Student: The target is a DUF4352 domain-containing protein from Nonomuraea, possibly just one domain of it: MSVTVNQLVAAATPASDLLKPKAGAKLVAVQVTLVNTSQAVYGDAPSNGAWLIDTQGQQYRSSVHGVREGQSFGGSATINAGDSRKGMIVFEVPEGAVPAKFQFALDSGYAEQKGEWALS

The starting design is a 77-residue minibinder: VPLFDLDDFDDPDDRERGRQFNEEAAILAAAIAAAASGRDRSERQLRDARELARTLGDLLGQIAELRRKRRRRRRRQ

The predicted pose of the binder on its target:
Amino acid sequence: MSVTVNQLVAAATPASDLLKPKAGAKLVAVQVTLVNTSQAVYGDAPSNGAWLIDTQGQQYRSSVHGVREGQSFGGSATINAGDSRKGMIVFEVPEGAVPAKFQFALDSGYAEQKGEWALS
Amino acid sequence: VPLFDLDDFDDPDDRERGRQFNEEAAILAAAIAAAASGRDRSERQLRDARELARTLGDLLGQIAELRRKRRRRRRRQ
């Protein structure tokens, strides 16, 4: 499995007026592309394995919030051998937080190998 | 009201995931209740209701995947 961080949306737009971040919080989205480089079908909820780290060292798990800037991986993604998927992974963070790193592990975070990407 | 018993998550990291899922479920339930109390049938209101339903499906699917991966990891001995 190949993992690419395509972009950071530092101030993402909630997809719904009915579900907004908490007062004093904002949405940050990281667009990720997964390529199944194996010969087996891959099934997972990729957001389960994602972390955002801000410049103060605070860690955030992904949030189920949707954003208008792109679609999520959903509740489950199935990626056939040789295929790819692109999706947004969304984080709810304090308005003053500055994203610094994105961390990701396959298998809903249970894979032993982690990737880390600088965002700033 | 929690959707998931936190004692089902033995690993401390898994317990924190469960707490966040329960918080997200509570926030989503409140949003759905607010939407259900509204009488507006505009295109915007309908799109917002569809997004809440999609969000619920995503949440349930993410929980199910986490449980499946946890069970597979626990059997690896």

How does it sit?

Tutor: Every structure and outcome here is a prediction, with no measurements behind it. The binder lays two helices across a surface made mostly of loops. From the first, Asp14 meets target Tyr110, Glu23 pairs with target Lys22, and Glu24 hydrogen-bonds to target Ser63 and Val64. Along the second, Leu52 rests on target Leu18 and Leu19, Gln62 reaches target Ser47, Asn48 and Gly75, and Leu66, Lys69, Arg70 and Arg73 gather around target Tyr110. This design is our first template, and any variant that improves on the template replaces it.

Student: Is the p.Ala49Ser variant predicted to bind the target more strongly?

Tutor: No, it appears comparable. Ala49, in the second helix, only grazes target Leu18, and serine finds no lasting partner. There seems to be little to lose here, and the template stays.

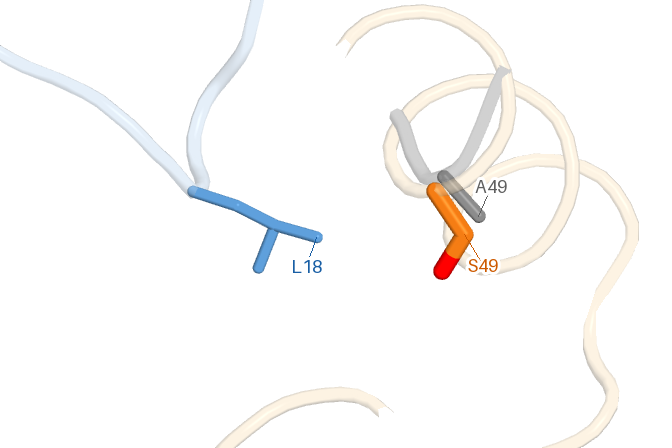
The change p.Ala49Ser beside target Leu18, with the old side chain gray, the new one orange and the target's residues blue. Each close-up shows one of several predicted models, with close polar atoms joined by dashes; the text goes by what most predictions agree on, which may be fewer bonds.

Student: Would p.Glu24Ile be a step backward?

Tutor: No, more like standing still in the predictions, so we keep Glu24. Isoleucine gives up the hydrogen bonds to target Ser63 and the Val64 backbone and leans on target Leu19 instead. Contacts shift elsewhere too, and new hydrophobic packing may offset the polar losses.

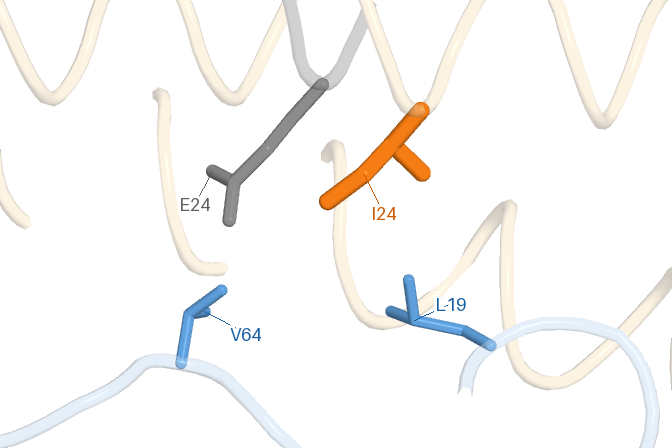
The change p.Glu24Ile near target Leu19 and Val64, with the old binder laid onto the new pose.

Student: Does p.Arg73Leu make this a better binder?

Tutor: No, it's predicted to be no different, and the template stands. Both side chains lie against target Tyr110, suggesting that this end of the second helix offers the ring a surface and needs no charge.

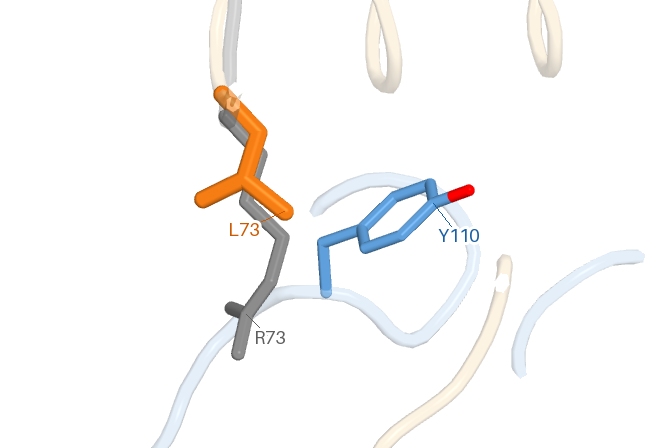
The change p.Arg73Leu beside target Tyr110.

Student: How does p.Gln20Glu with p.Phe21His compare with the template?

Tutor: It probably underperforms, so neither is kept. In the first helix, Glu20 trades a hydrogen bond to the target's Ser62 backbone for a salt bridge with target Arg61, while His21 loses phenylalanine's faint touch on target Asn48. Binder Glu23 also loses its salt bridge, and Glu24 its hydrogen bonds. That disruption may outweigh the gains, but we can't assign it to either change.

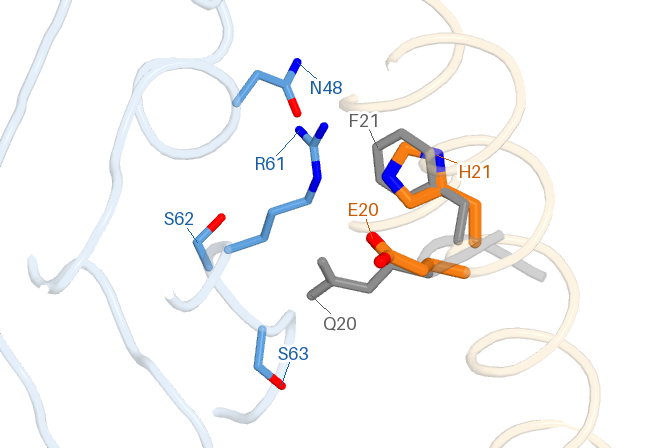
The changes p.Gln20Glu and p.Phe21His near target Asn48, Arg61, Ser62 and Ser63.

Student: Is p.Ile27Val with p.Arg44Glu predicted to bind more strongly?

Tutor: No, it appears comparable, and we leave both behind. Valine, like isoleucine, merely brushes target Leu19. In the second helix, Glu44 turns a salt bridge with target Asp17 into a meeting of like charges. That would normally cost something, so perhaps the bridge contributes little.

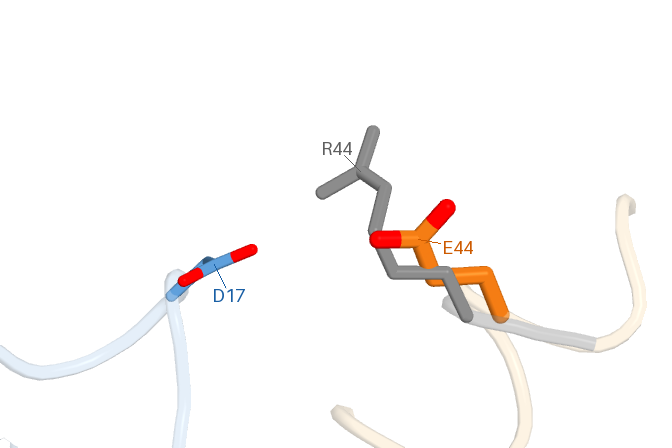
The change p.Arg44Glu beside target Asp17.

Student: Would p.Arg17Gly with p.Asp48Val be a step backward?

Tutor: Yes, predicted binding worsens, so the template holds. Binder Arg17 lies along target Arg61 and hydrogen-bonds to the target's Ser108 backbone; glycine keeps almost none of this and may also loosen the first helix. Val48 retains aspartate's contact with target Leu18 but loses Ser16. Both changes remove like-charge encounters, with target Arg61 and Asp17 respectively, yet that apparently fails to compensate.

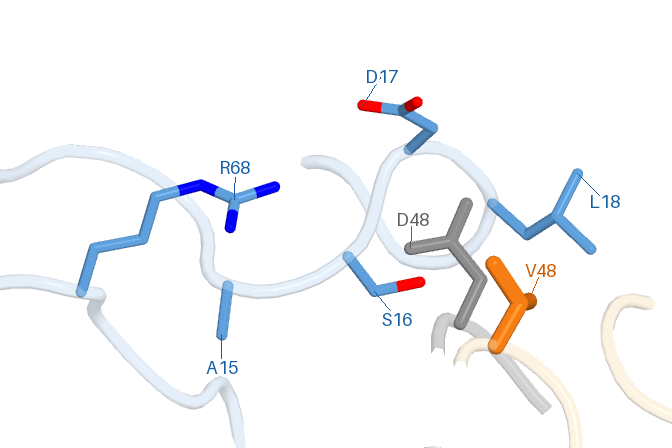
The change p.Asp48Val beside the target loop from Ala15 to Leu18, and Arg68.

Student: Does p.Leu52Val make it a better binder?

Tutor: No, it's computed to be no different, and Leu52 stays. Valine still reaches target Leu18 and Leu19, and binder Leu28 and Ala31 now join in on that patch. A smaller hydrophobic residue seems sufficient, possibly because its neighbours take up the slack.

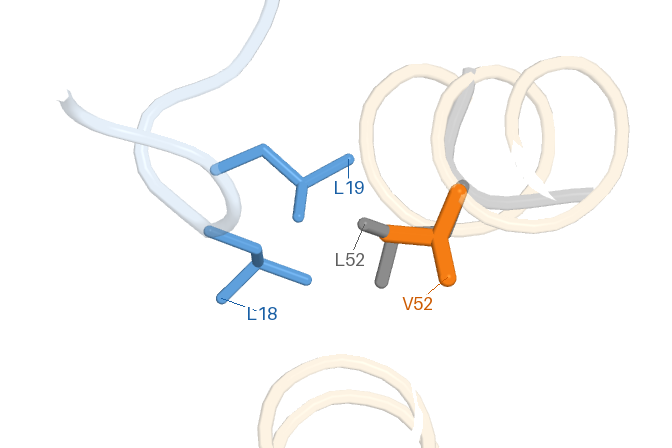
The change p.Leu52Val against target Leu18 and Leu19.

Student: How does p.Phe21Trp fare against the template?

Tutor: It probably matches it and isn't adopted. The larger ring settles against target Asn48, which phenylalanine hardly reaches. However, binder Gln62 and Glu65 lose their hydrogen bonds to target Ser47 and Ser76, so gains and losses may cancel.

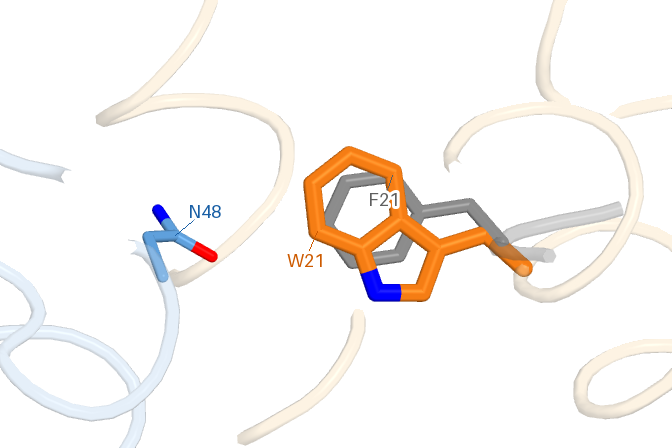
The change p.Phe21Trp beside target Asn48.

Student: Is p.Phe21Ile predicted to bind more strongly?

Tutor: No, it appears comparable, leaving the template as it is. Isoleucine drops the slight contact with target Asn48 and makes no stable new one. With tryptophan also neutral, position 21 seems to carry little of the interface.

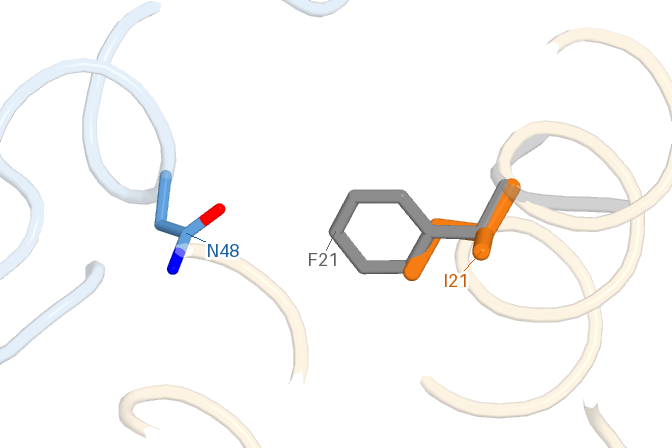
The change p.Phe21Ile near target Asn48.

Student: Would p.Glu65Gln be a step backward?

Tutor: No, a predicted step forward, and it becomes the template. Glu65, in the second helix, holds a negative charge close to target Asp44. Glutamine has nearly the same shape, still lies against target Asp44 and Ala45, and keeps the hydrogen bond to target Ser76. Relief of repulsion is the likely explanation, though binder Leu59 also gains contact with target Val64.

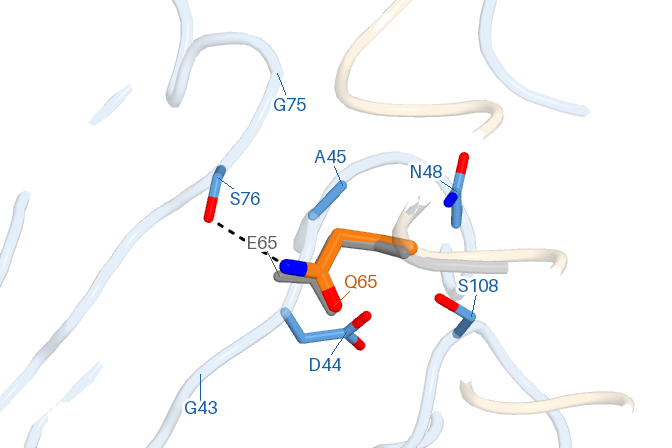
The change p.Glu65Gln among target Asp44, Ala45, Ser76 and their neighbours.

Student: Does p.Asp48Trp with p.Gln65Lys make it a better binder?

Tutor: No, a far worse one by prediction, so both are dropped. In the template, Asp48 fits against target Ser16, Asp17 and Leu18, and Gln65 against target Asp44 and Ala45. The variant can't be placed reliably, so there are no new contacts to interpret. Tryptophan might crowd the loop, but lysine could equally be responsible.

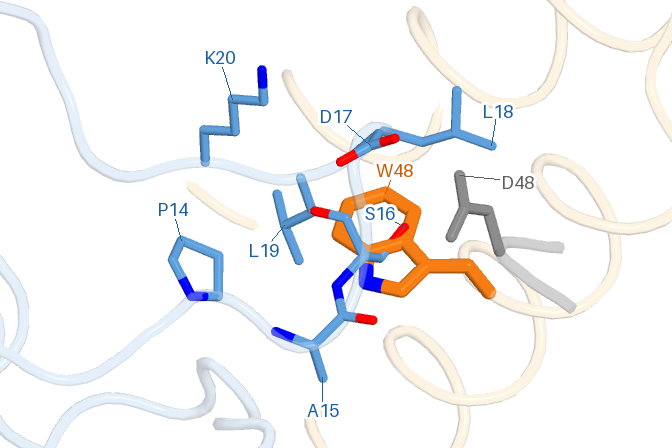
The change p.Asp48Trp beside the target loop from Pro14 to Lys20, with the variant laid onto the earlier design's pose.

Student: How does p.Gly38Ser compare with the template?

Tutor: It probably outperforms it, and we carry Ser38 forward. This position lies in the loop between the binder's helices, and neither residue holds a contact with the target. Binder Gln45 newly meets target Leu18. Serine may restrict the loop's flexibility, but the contacts don't really explain the gain.

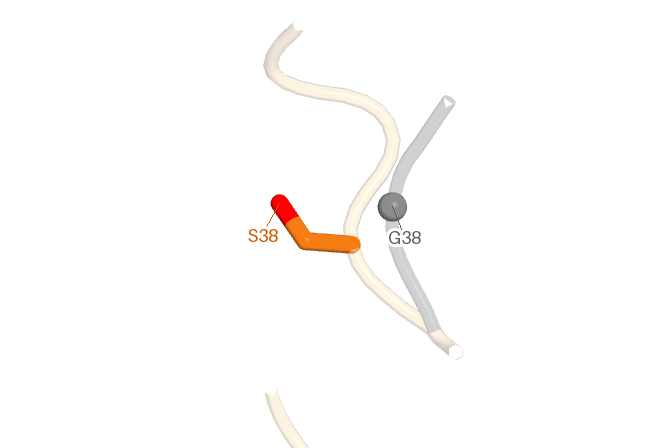
The change p.Gly38Ser, with no target residue close enough to be drawn.

Student: Is p.Asp14Asn with p.Gln20Glu predicted to bind more strongly?

Tutor: No, it appears to bind much more weakly, and the template stays. Asn14 preserves the hydrogen bond to target Tyr110 but no longer nestles against it. Glu20 again exchanges the target's Ser62 backbone for Arg61, and binder Arg17 loses its hydrogen bonds to the target's Asn48 and Ser108 backbones. Both variants containing Glu20 suffer, which casts suspicion on it, although it never appears alone.

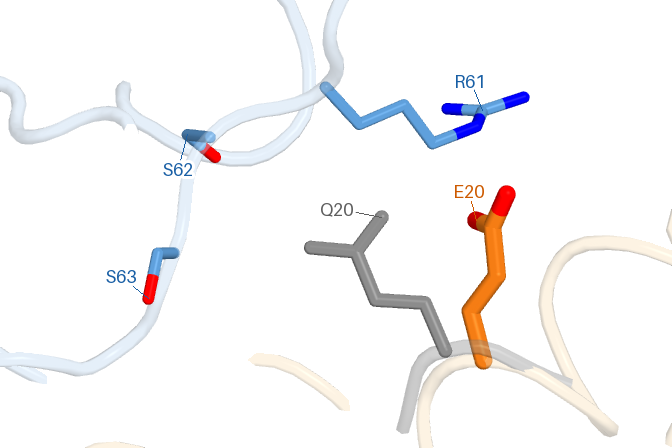
The change p.Gln20Glu near target Arg61, Ser62 and Ser63.

Student: Would p.Glu51Asp with p.Gln62His be a step backward?

Tutor: Yes, modelled binding worsens, so neither is retained. Glu51 covers target Ala15 and Ser16, whereas the shorter aspartate only skims Ala15. His62 still occupies its site and keeps its backbone's bond to target Asn48, but loses the hydrogen bonds to target Ser47 and Gly75. Either loss along the second helix could matter.

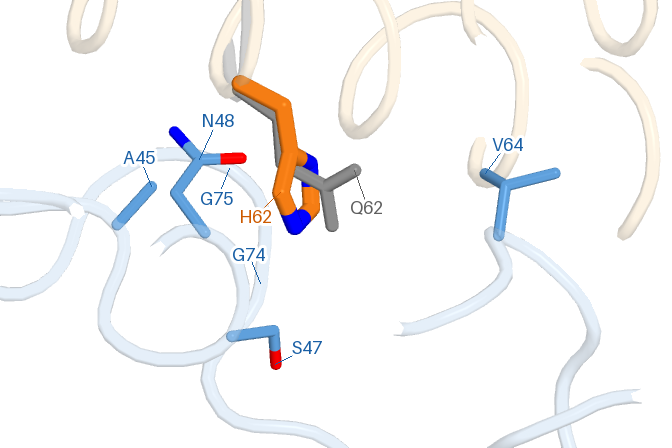
The change p.Gln62His among target Ala45, Ser47, Asn48 and Gly75.

Student: Does p.Gln65Met make it a better binder?

Tutor: No, it's predicted to be no different, and Gln65 remains. Methionine lies against target Asp44 and Ala45 without the hydrogen bond to Ser76. That bond therefore looks dispensable, supporting the idea that glutamine's advantage over glutamate comes from shedding the negative charge.

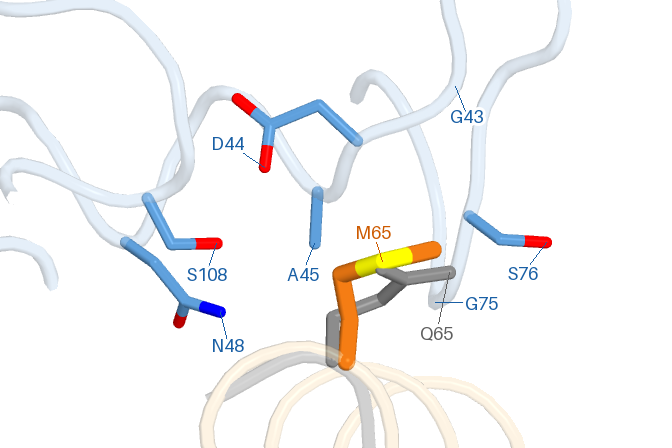
The change p.Gln65Met near target Asp44, Ala45 and Ser76.

Student: How does p.Asp13Tyr with p.Gln45Leu fare against the template?

Tutor: It probably underperforms and is set aside. Asp13, early in the first helix, is only loosely in touch with target Arg61 in this template, and tyrosine instead reaches target Trp51. Leu45 meets target Leu18 just as glutamine does. These contacts look reasonable and leave the decline unexplained.

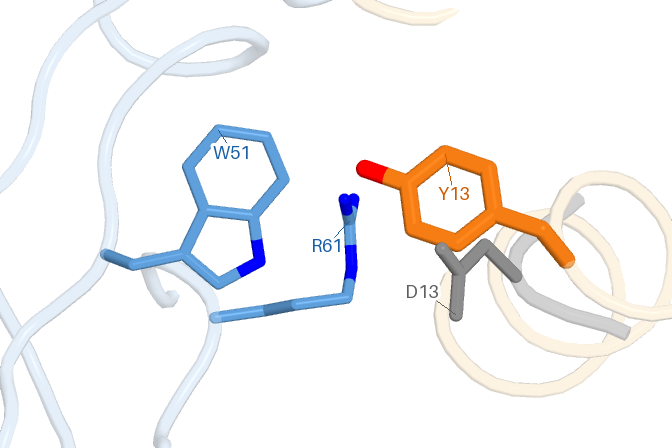
The change p.Asp13Tyr near target Trp51 and Arg61.

Student: Is p.Gln45Leu with p.Gln62Ser predicted to bind more strongly?

Tutor: No, it appears to bind more weakly, so the template holds. Leu45 again keeps contact with target Leu18. The short Ser62 retains only its backbone's bond to target Asn48, losing Ala45, Ser47 and Gly75. Together with the histidine round, this suggests glutamine's reach and polar tip matter, but Leu45 also occurs in both this weaker variant and the previous one.

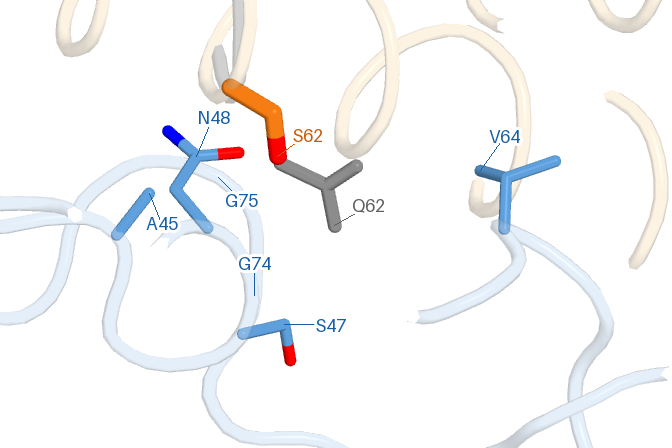
The change p.Gln62Ser near target Ala45, Ser47, Asn48 and Gly75.

Student: Would p.Ile27Arg with p.Arg73His be a step backward?

Tutor: No, a predicted step forward, and both enter the template. Ile27 scarcely reaches target Leu19 and Lys22. Arginine extends from the first helix to form a salt bridge with target Glu92 and a hydrogen bond to the target's Lys20 backbone, lying along Lys22 despite their like charges. His73 maintains the contact with target Tyr110, and binder Asp48 gains a salt bridge with target Arg68. Arg27's new partners offer a plausible explanation, but this round can't separate the two changes.

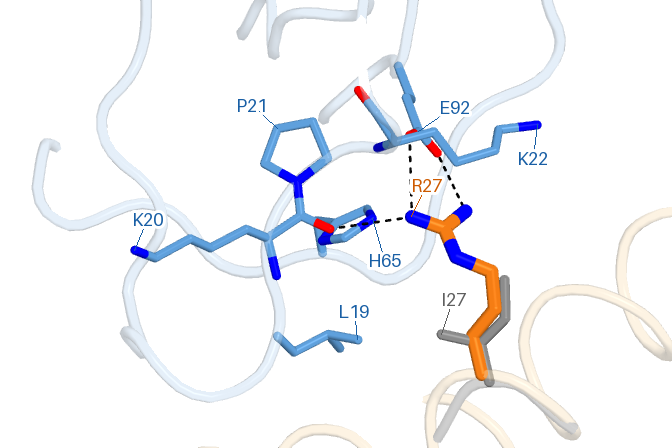
The change p.Ile27Arg near target Lys20, Lys22 and Glu92.

Student: Which design is best overall?

Tutor: That last one, carrying p.Ile27Arg, p.Gly38Ser, p.Glu65Gln and p.Arg73His. It is predicted to bind far better than the start, with a confidently modelled interface: VPLFDLDDFDDPDDRERGRQFNEEAARLAAAIAAAASSRDRSERQLRDARELARTLGDLLGQIAQLRRKRRRHRRRQ

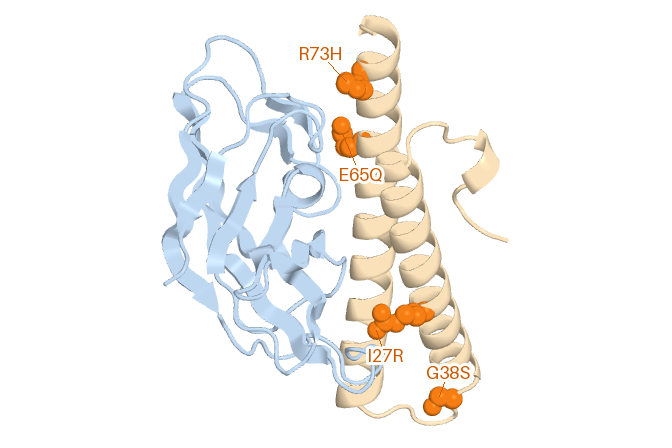
The final complex, with the target pale blue, the binder pale orange and side chains that differ from the start as orange spheres.

Student: So what does this target want from a binder?

Tutor: The predictions favor polar side chains that reach its loops, supported by hydrophobic packing. On the binder's first helix, that means retaining Asp14 at target Tyr110, and Arg17 and Gln20 for bonds to the target's backbone. A long, positive residue at 27 can reach target Glu92, though its benefit is seen only alongside His73. Serine is favored over glycine at 38 in the connecting loop.

On the second helix, they favor aspartate at 48, a hydrophobic residue at 52 for target Leu18 and Leu19, glutamine at 62, and an uncharged glutamine or methionine at 65. Leu66, Lys69 and Arg70 surround target Tyr110 but are untested, while position 73 accepts several side chains.

The clearest thing to avoid is a negative charge at 65, beside target Asp44. Glu20, Leu45 and replacements of Arg17, Asp48 or Gln62 also deserve caution, although all come from paired changes. An added salt bridge or aromatic contact brings no assured gain in predicted binding, especially when existing hydrogen bonds disappear with it.